Engineer: What surface of the leucine-responsive regulatory protein does this minibinder cover?

Analyst: An exposed strand edge, the helix beside it and the adjoining loops. The binder's third strand pairs with that edge, while its helix lies against the target's. The structures and binding effects here all come from computation rather than measurement.

Engineer: The target sequence is MEKFDRYDRILLETLQSKGRVSNVELSERVNLSPPQCYRRVQRLEQEGVIRGYAALVDAAALGLGVTAFVNLNIAREQFKQVRELEQAIRQFPEILECYTISGDFDYLLKVVATDLKSLSSFLTDRLMQVPGVAGVRSMVCLEEIKPASPLPLPD

The starting binder is SELRVRARYDPERDSIEIELRRGGKTREIILKGRIPRELKRQAFDLIDELMEEARENARRRARQ

The two are predicted to dock like this:
């Protein structure tokens, strides 16, 4: 069942690309009164469709010069330690994203570091020291061709 | 524990692979493709540092 009308779709498109847009501009784009526009945005937030708002920050400006995608395997007999592993992953600020995946590895991580030396140190001295971690293979990003993009609104 | 480092550079494919083994665990760092000059410099510096660490590890273990 389609849960979003055309007004909801315009709001979601706009807010994903212009997080600091004024209420006036939103209402003009969607062609609704400001109170109607506000109520729709509030509903989308309360329903969890809009998960929040955040600034997009340039990693290079922060001195984070290396991004890598990291494949991680756990030891097969260590399923009790999976909860502890996943909790440890949540605590590392260097790990931006973590997914369980299909294929030859158990997890895929997105990791940032200042340089290759700090990436190496993080993988060896911290991540691999977590109980249950058996192996780590990192693939360093060389050039960002397309940054993270707004979610498309399916028909 | 024994620290072993293995590095491979393939100039034809512009590929650098760095493997570190310690305590039965393996960690790899892979740069493959058109590697930017600064990252290539960092990779070779890292290889030099890891190789020296492995040699020092071997010397300490040999004194036991």
């Amino acid at each position: 069942m389609e849960k979003f009308d055309r007004y909801d779709r315009i709001l979601l498109e706009t807010l994903q690309s212009k997080g600091r847009v004024s209420n006036v501009e939103l209402s003009e784009r969607v062609n609704l009164s400001p109170p109607q526009c506000y109520r729709r945005v509030q509903r989308l937030e309360q329903e969890g469709v809009i998960r929040g708002y955040a600034a997009l920050v340039d990693a290079a400006a922060l001195g984070l010069g290396v991004t890598a995608f990291v494949n991680l395997n756990i030891a097969r007999e260590q399923f009790k330690q999976v909860r502890e592993l996943e909790q440890a992953i949540r605590q590392f600020p260097e790990i931006l994203e973590c997914y369980t995946i299909s294929g030859d590895f158990d997890y895929l991580l997105k990791v940032v570091a200042t340089d290759l030396k700090s990436l190496s140190s993080f993988l060896t001295d911290r991540l691999m020291q977590v109980p249950g971690v058996a192996g780590v293979r990192s693939m360093v990003c060389l050039e960002e061709i397309k940054p993270a993009s707004p979610l498309p609104l399916p028909d | 524990s024994e620290l072993r480092v293995r590095a491979r550079y393939d100039p034809e494919r512009d590929s650098i692979e760095i493997e570190l083994r310690r305590g039965g665990k393996t960690r790899e760092i892979i740069l493959k493709g058109r590697i930017p000059r600064e990252l290539k410099r960092q990779a070779f510096d890292l290889i030099d540092e890891l190789m020296e660490e492995a040699r020092e590890n071997a010397r300490r273990r040999a004194r036991q």

The first trial is L31I, in the binder's third strand. What happens?

Analyst: L31 rests against the target's V140 and L142. The substitution gives a poorer predicted binder, with no reliable placement on the target. Isoleucine is just as hydrophobic, so its branching near the backbone may be the difficulty.

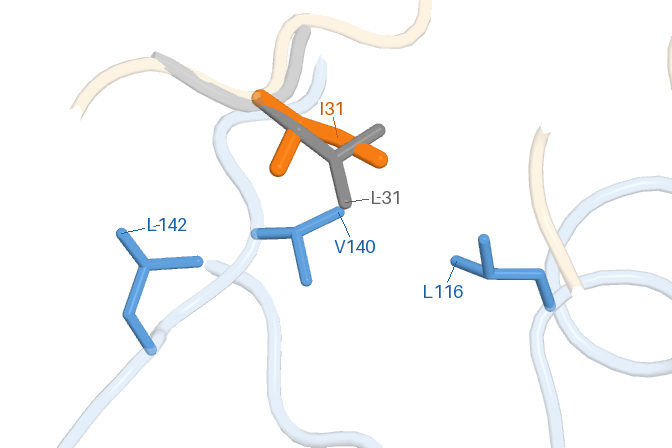
L31I near target L116, V140 and L142, with the old side chain gray, the new one orange and target residues blue. The close-ups each come from a single predicted structure, whose polar contacts are dashed; the text goes by what most predictions agree on, which may be fewer bonds.

Engineer: What about R27M, on the same strand?

Analyst: R27 hydrogen-bonds to target S120 and lies against L123, M128 and V136. This is a far better predicted binder and becomes the incumbent. Methionine keeps those three nonpolar neighbors and adds T124, although the S120 bond goes, as does one from binder E28 to target S138. The greasy patch probably prefers a flexible, uncharged side chain.

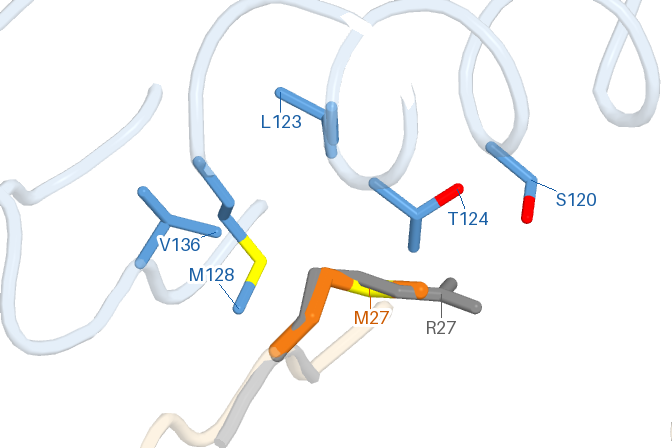
R27M with target S120, L123, T124, M128 and V136.

Engineer: And T26L, next door?

Analyst: T26 forms backbone hydrogen bonds with target A134 and V136. Predicted binding is about the same, so the incumbent stays. Leucine keeps only the V136 pairing. With the contact running through the backbone, the side chain may matter little.

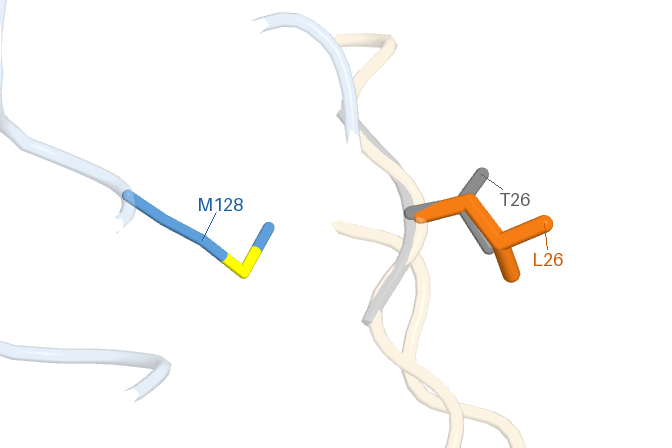
T26L beside target M128.

Engineer: How does L31E fare?

Analyst: In the incumbent, L31 touches target L116, V140 and L142. Glutamate makes a much poorer predicted binder. It still reaches V140 and L142, but both it and binder L39 lose L116. Putting a charge among these hydrocarbon side chains is likely costly.

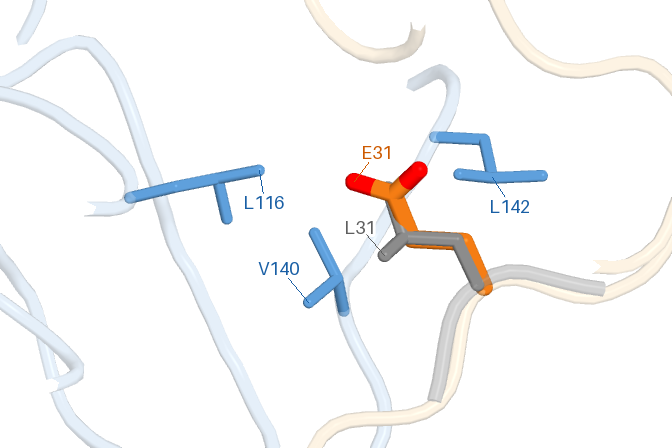
E replacing L31 near target L116, V140 and L142.

Engineer: What does E49D do in the binder's helix?

Analyst: E49 lies along target K117 and forms a salt bridge with it. The result is an equally good predicted binder, and it is not adopted. The shorter aspartate loses the packing but keeps the bridge, suggesting that charge counts more than length.

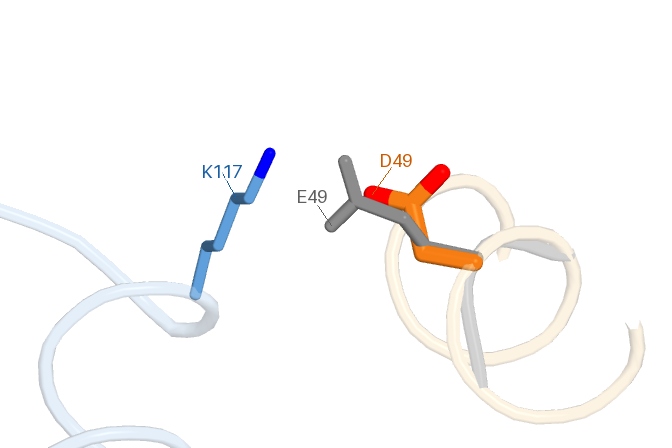
E49D with target K117.

Engineer: Back on the third strand, what about K25Y?

Analyst: K25 hydrogen-bonds to the backbone of target M128 and V133 and touches M128 and A134. Tyrosine yields a poorer predicted binder. The touching remains, but both bonds vanish. Lysine's flexible amine probably reaches backbone carbonyls that a rigid ring cannot.

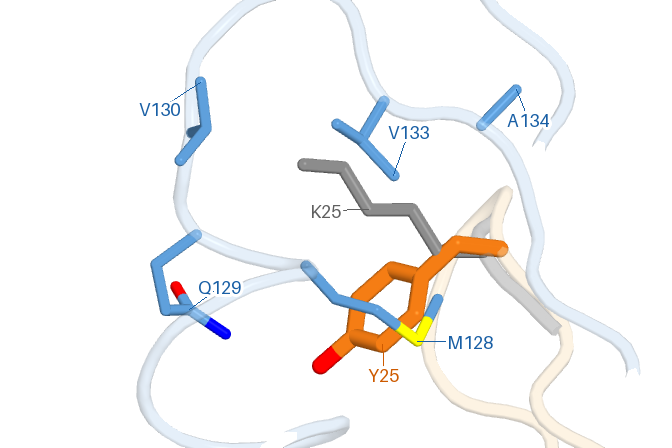
K25Y among target M128, Q129, V130, V133 and A134.

Engineer: What comes of I30T+G33Y?

Analyst: I30 leans on target R137 and pairs through its backbone with S138 and V140, while G33, in the following loop, only grazes L142. Together they produce a much poorer predicted binder, whose position is uncertain. Threonine offers less nonpolar surface, and tyrosine may strain a loop that needs glycine, but I cannot separate the two effects.

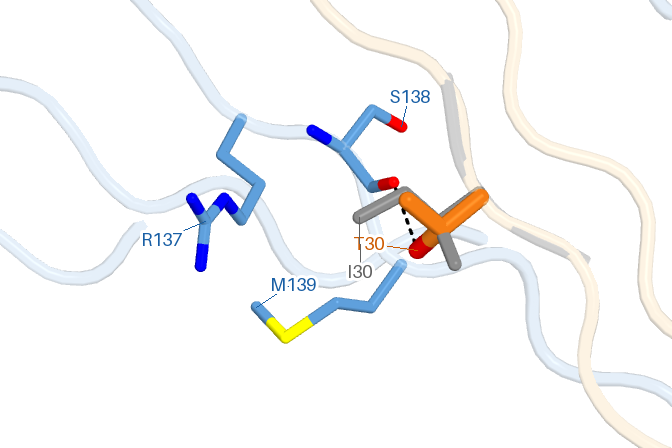
I30T, one of the two substitutions, with target R137, S138 and M139.

Engineer: And K32E+R34K?

Analyst: K32 ends the strand and R34 sits in the loop, both making only glancing contact with target L142. The pair gives a better predicted binder and is carried forward. The new residues are just as peripheral, so contacts do not explain the gain, and neither can take the credit alone.

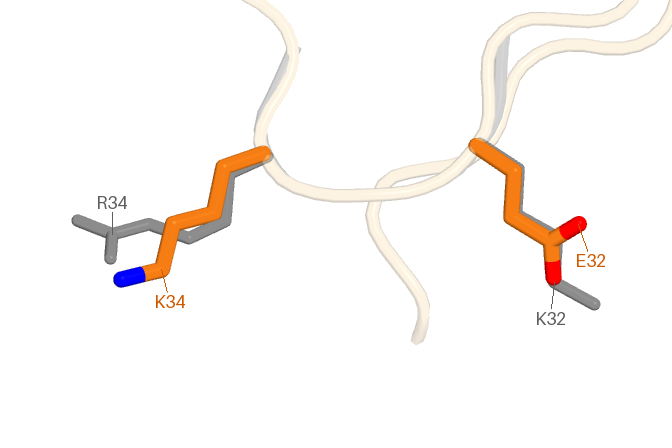
K32E+R34K, with no target residue close enough to be drawn.

Engineer: What happens with L20R, on the second strand?

Analyst: L20 sits against target T124. With arginine the design is a better predicted binder, making it the new incumbent. T124 remains the only partner. A long side chain with a polar tip may suit this edge of the interface, though no new bond accounts for it.

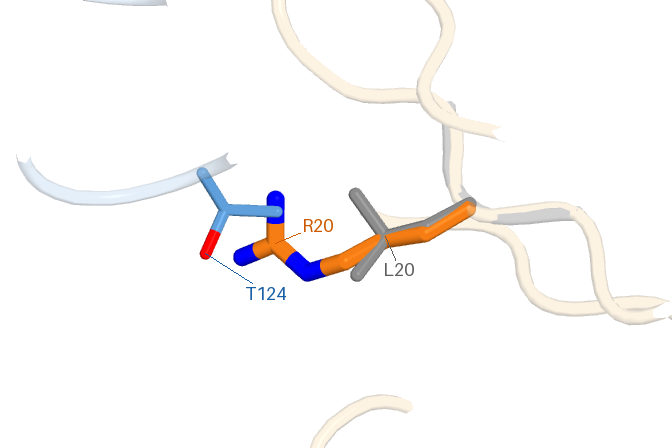
L20R beside target T124.

Engineer: How about K34L?

Analyst: The loop's K34 merely brushes target L142. A poorer predicted binder results. Leucine gets no more purchase on L142, so it may just leave hydrophobic surface exposed to water.

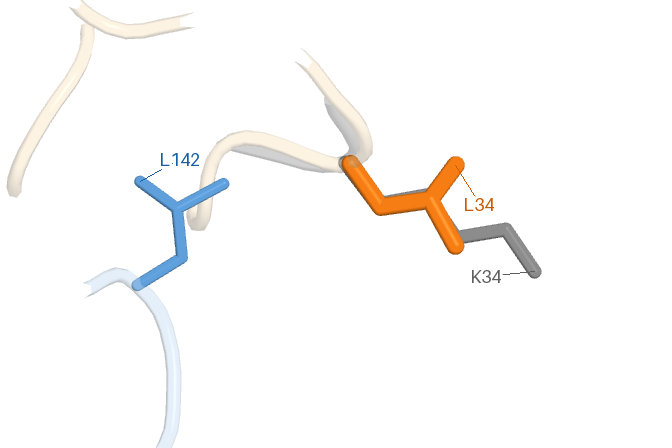
K34L near target L142.

Engineer: What does L31M do?

Analyst: L31 now contacts target V140 and L142. Methionine is neither a better nor a poorer predicted binder, and leucine stays. It adds L116, while binder I35 loses L142. Taken with isoleucine and glutamate, this suggests the site wants a nonpolar side chain that does not branch near the backbone.

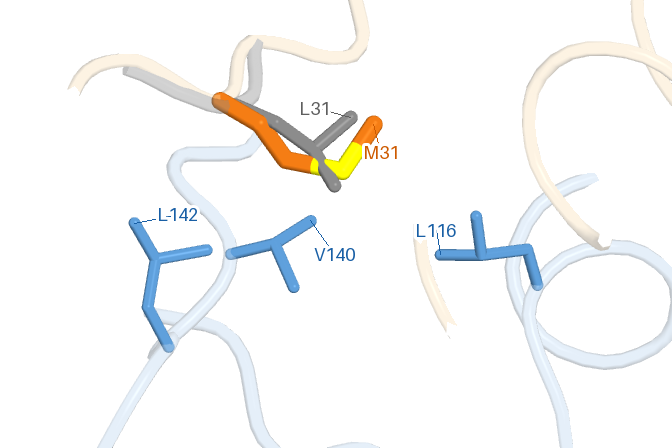
L31M with target L116, V140 and L142.

Engineer: And M27H?

Analyst: M27 nestles against target L123, T124, M128 and V136. Histidine makes for a poorer predicted binder. It trades T124 for S120 and keeps the rest, much like the original arginine. A polar ring probably fits this patch less well than methionine's pliable chain.

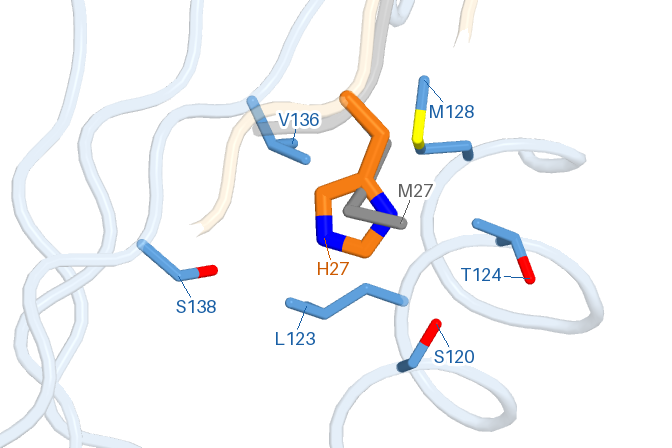
M27H amid target S120, L123, T124, M128, V136 and S138.

Engineer: In the helix, what about Q42F?

Analyst: Q42 touches target D115 and L116 and hydrogen-bonds to the L116 backbone. The outcome is a poorer predicted binder. Phenylalanine hardly reaches L116, and binder I35 loses L142. The ring cannot replace the amide's hydrogen bond, which probably helps anchor the helix.

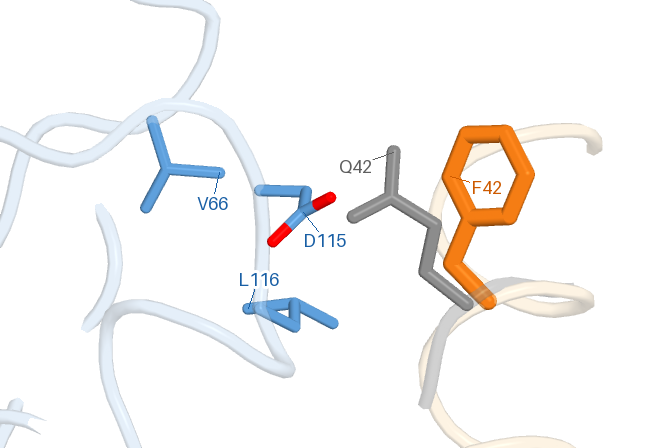
Q42F near target V66, D115 and L116.

Engineer: How does R20L+D48E turn out?

Analyst: R20 meets target T124, while D48, in the helix, has no lasting target contact. This combination is a poorer predicted binder. Leucine still meets T124, E48 stays clear of the target, and binder K25 gains contact with M128. The decline fits the earlier preference for R20, although D48E may contribute.

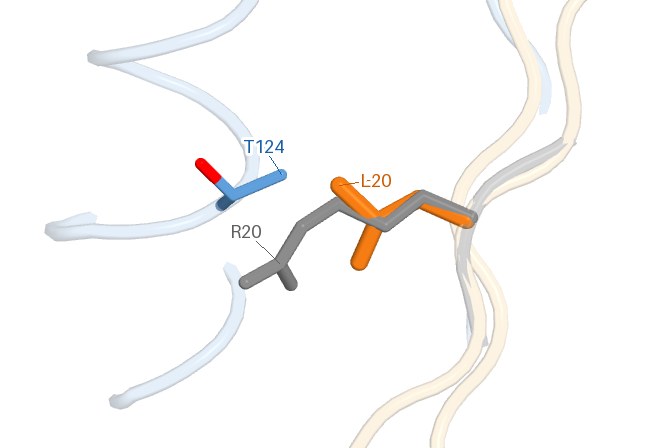
R20L, one of the two substitutions, beside target T124.

Engineer: And I29L+L50I?

Analyst: I29, on the third strand, presses against target S120, which the helix's L50 only skims. Swapping them gives a poorer predicted binder. L29 contacts L119 and V140 instead, while I50 still skims S120. Shape may matter, since overall hydrophobicity hardly changes, but either substitution could be responsible.

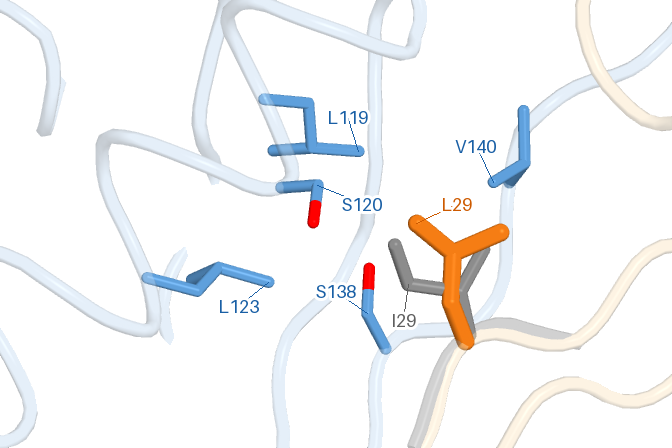
I29L, one of the two substitutions, with target L119, S120, L123, S138 and V140.

Engineer: What about M27S+I35E?

Analyst: M27 covers target L123, T124, M128 and V136, and the loop's I35 rests on L142. The design is a far poorer predicted binder, and its docking cannot be trusted. Serine shrinks one hydrophobic contact and glutamate puts charge at another. Both plausibly hurt, in unknown proportions.

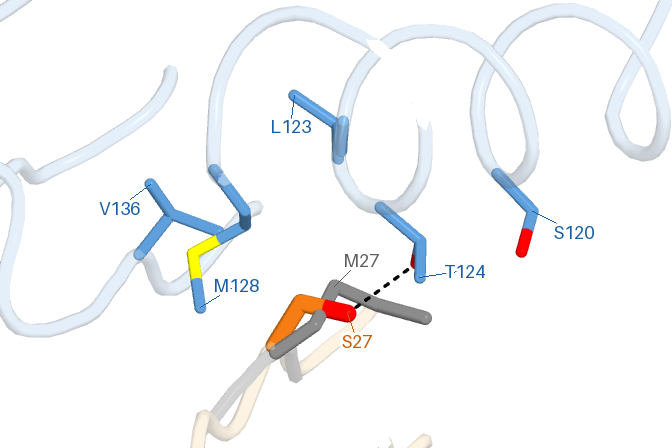
M27S, one of the two substitutions, with target S120, L123, T124, M128 and V136.

Engineer: Which design comes out best overall?

Analyst: The one carrying L20R+R27M+K32E+R34K. It is a far better predicted binder than the starting design, with a confidently modelled interface.

Its sequence is SELRVRARYDPERDSIEIERRRGGKTMEIILEGKIPRELKRQAFDLIDELMEEARENARRRARQ

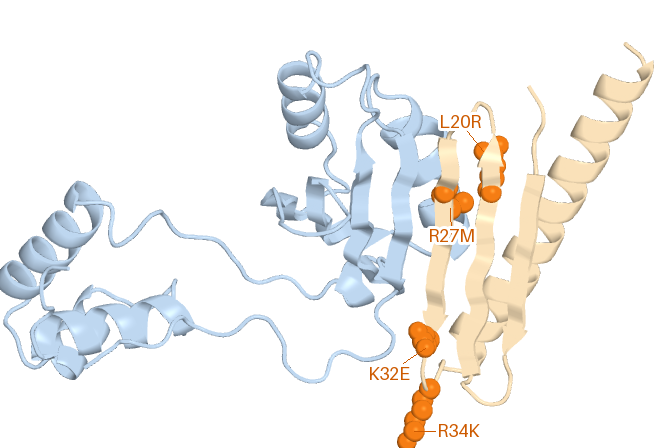
The final complex, with the target pale blue, the binder pale orange and side chains that differ from the start as orange spheres.

Engineer: So what does this target want from a binder?

Analyst: The predictions favor a strand whose backbone, at binder positions 26, 28 and 30, pairs with target A134, V136, S138 and V140. Along it, they favor methionine at 27 for the patch formed by L123, T124, M128 and V136, and leucine or methionine at 31 against V140 and L142. The best design also keeps isoleucines at 29 and 30, and surrounds target L116 and L142 with nonpolar I35, P36, L39 and L46, though these are not tested singly.

Around that core, the predictions favor polar residues: K25 and Q42 to bond with the target's backbone, an acid at 49 for target K117, and arginine at 20 beside T124. E28 keeps a salt bridge to target R137, and E32 with K34 is favored as a pair. They argue against charged or polar side chains at 27, glutamate or isoleucine at 31, aromatic rings in place of the hydrogen-bond donors at 25 and 42, and leucine at the peripheral position 34.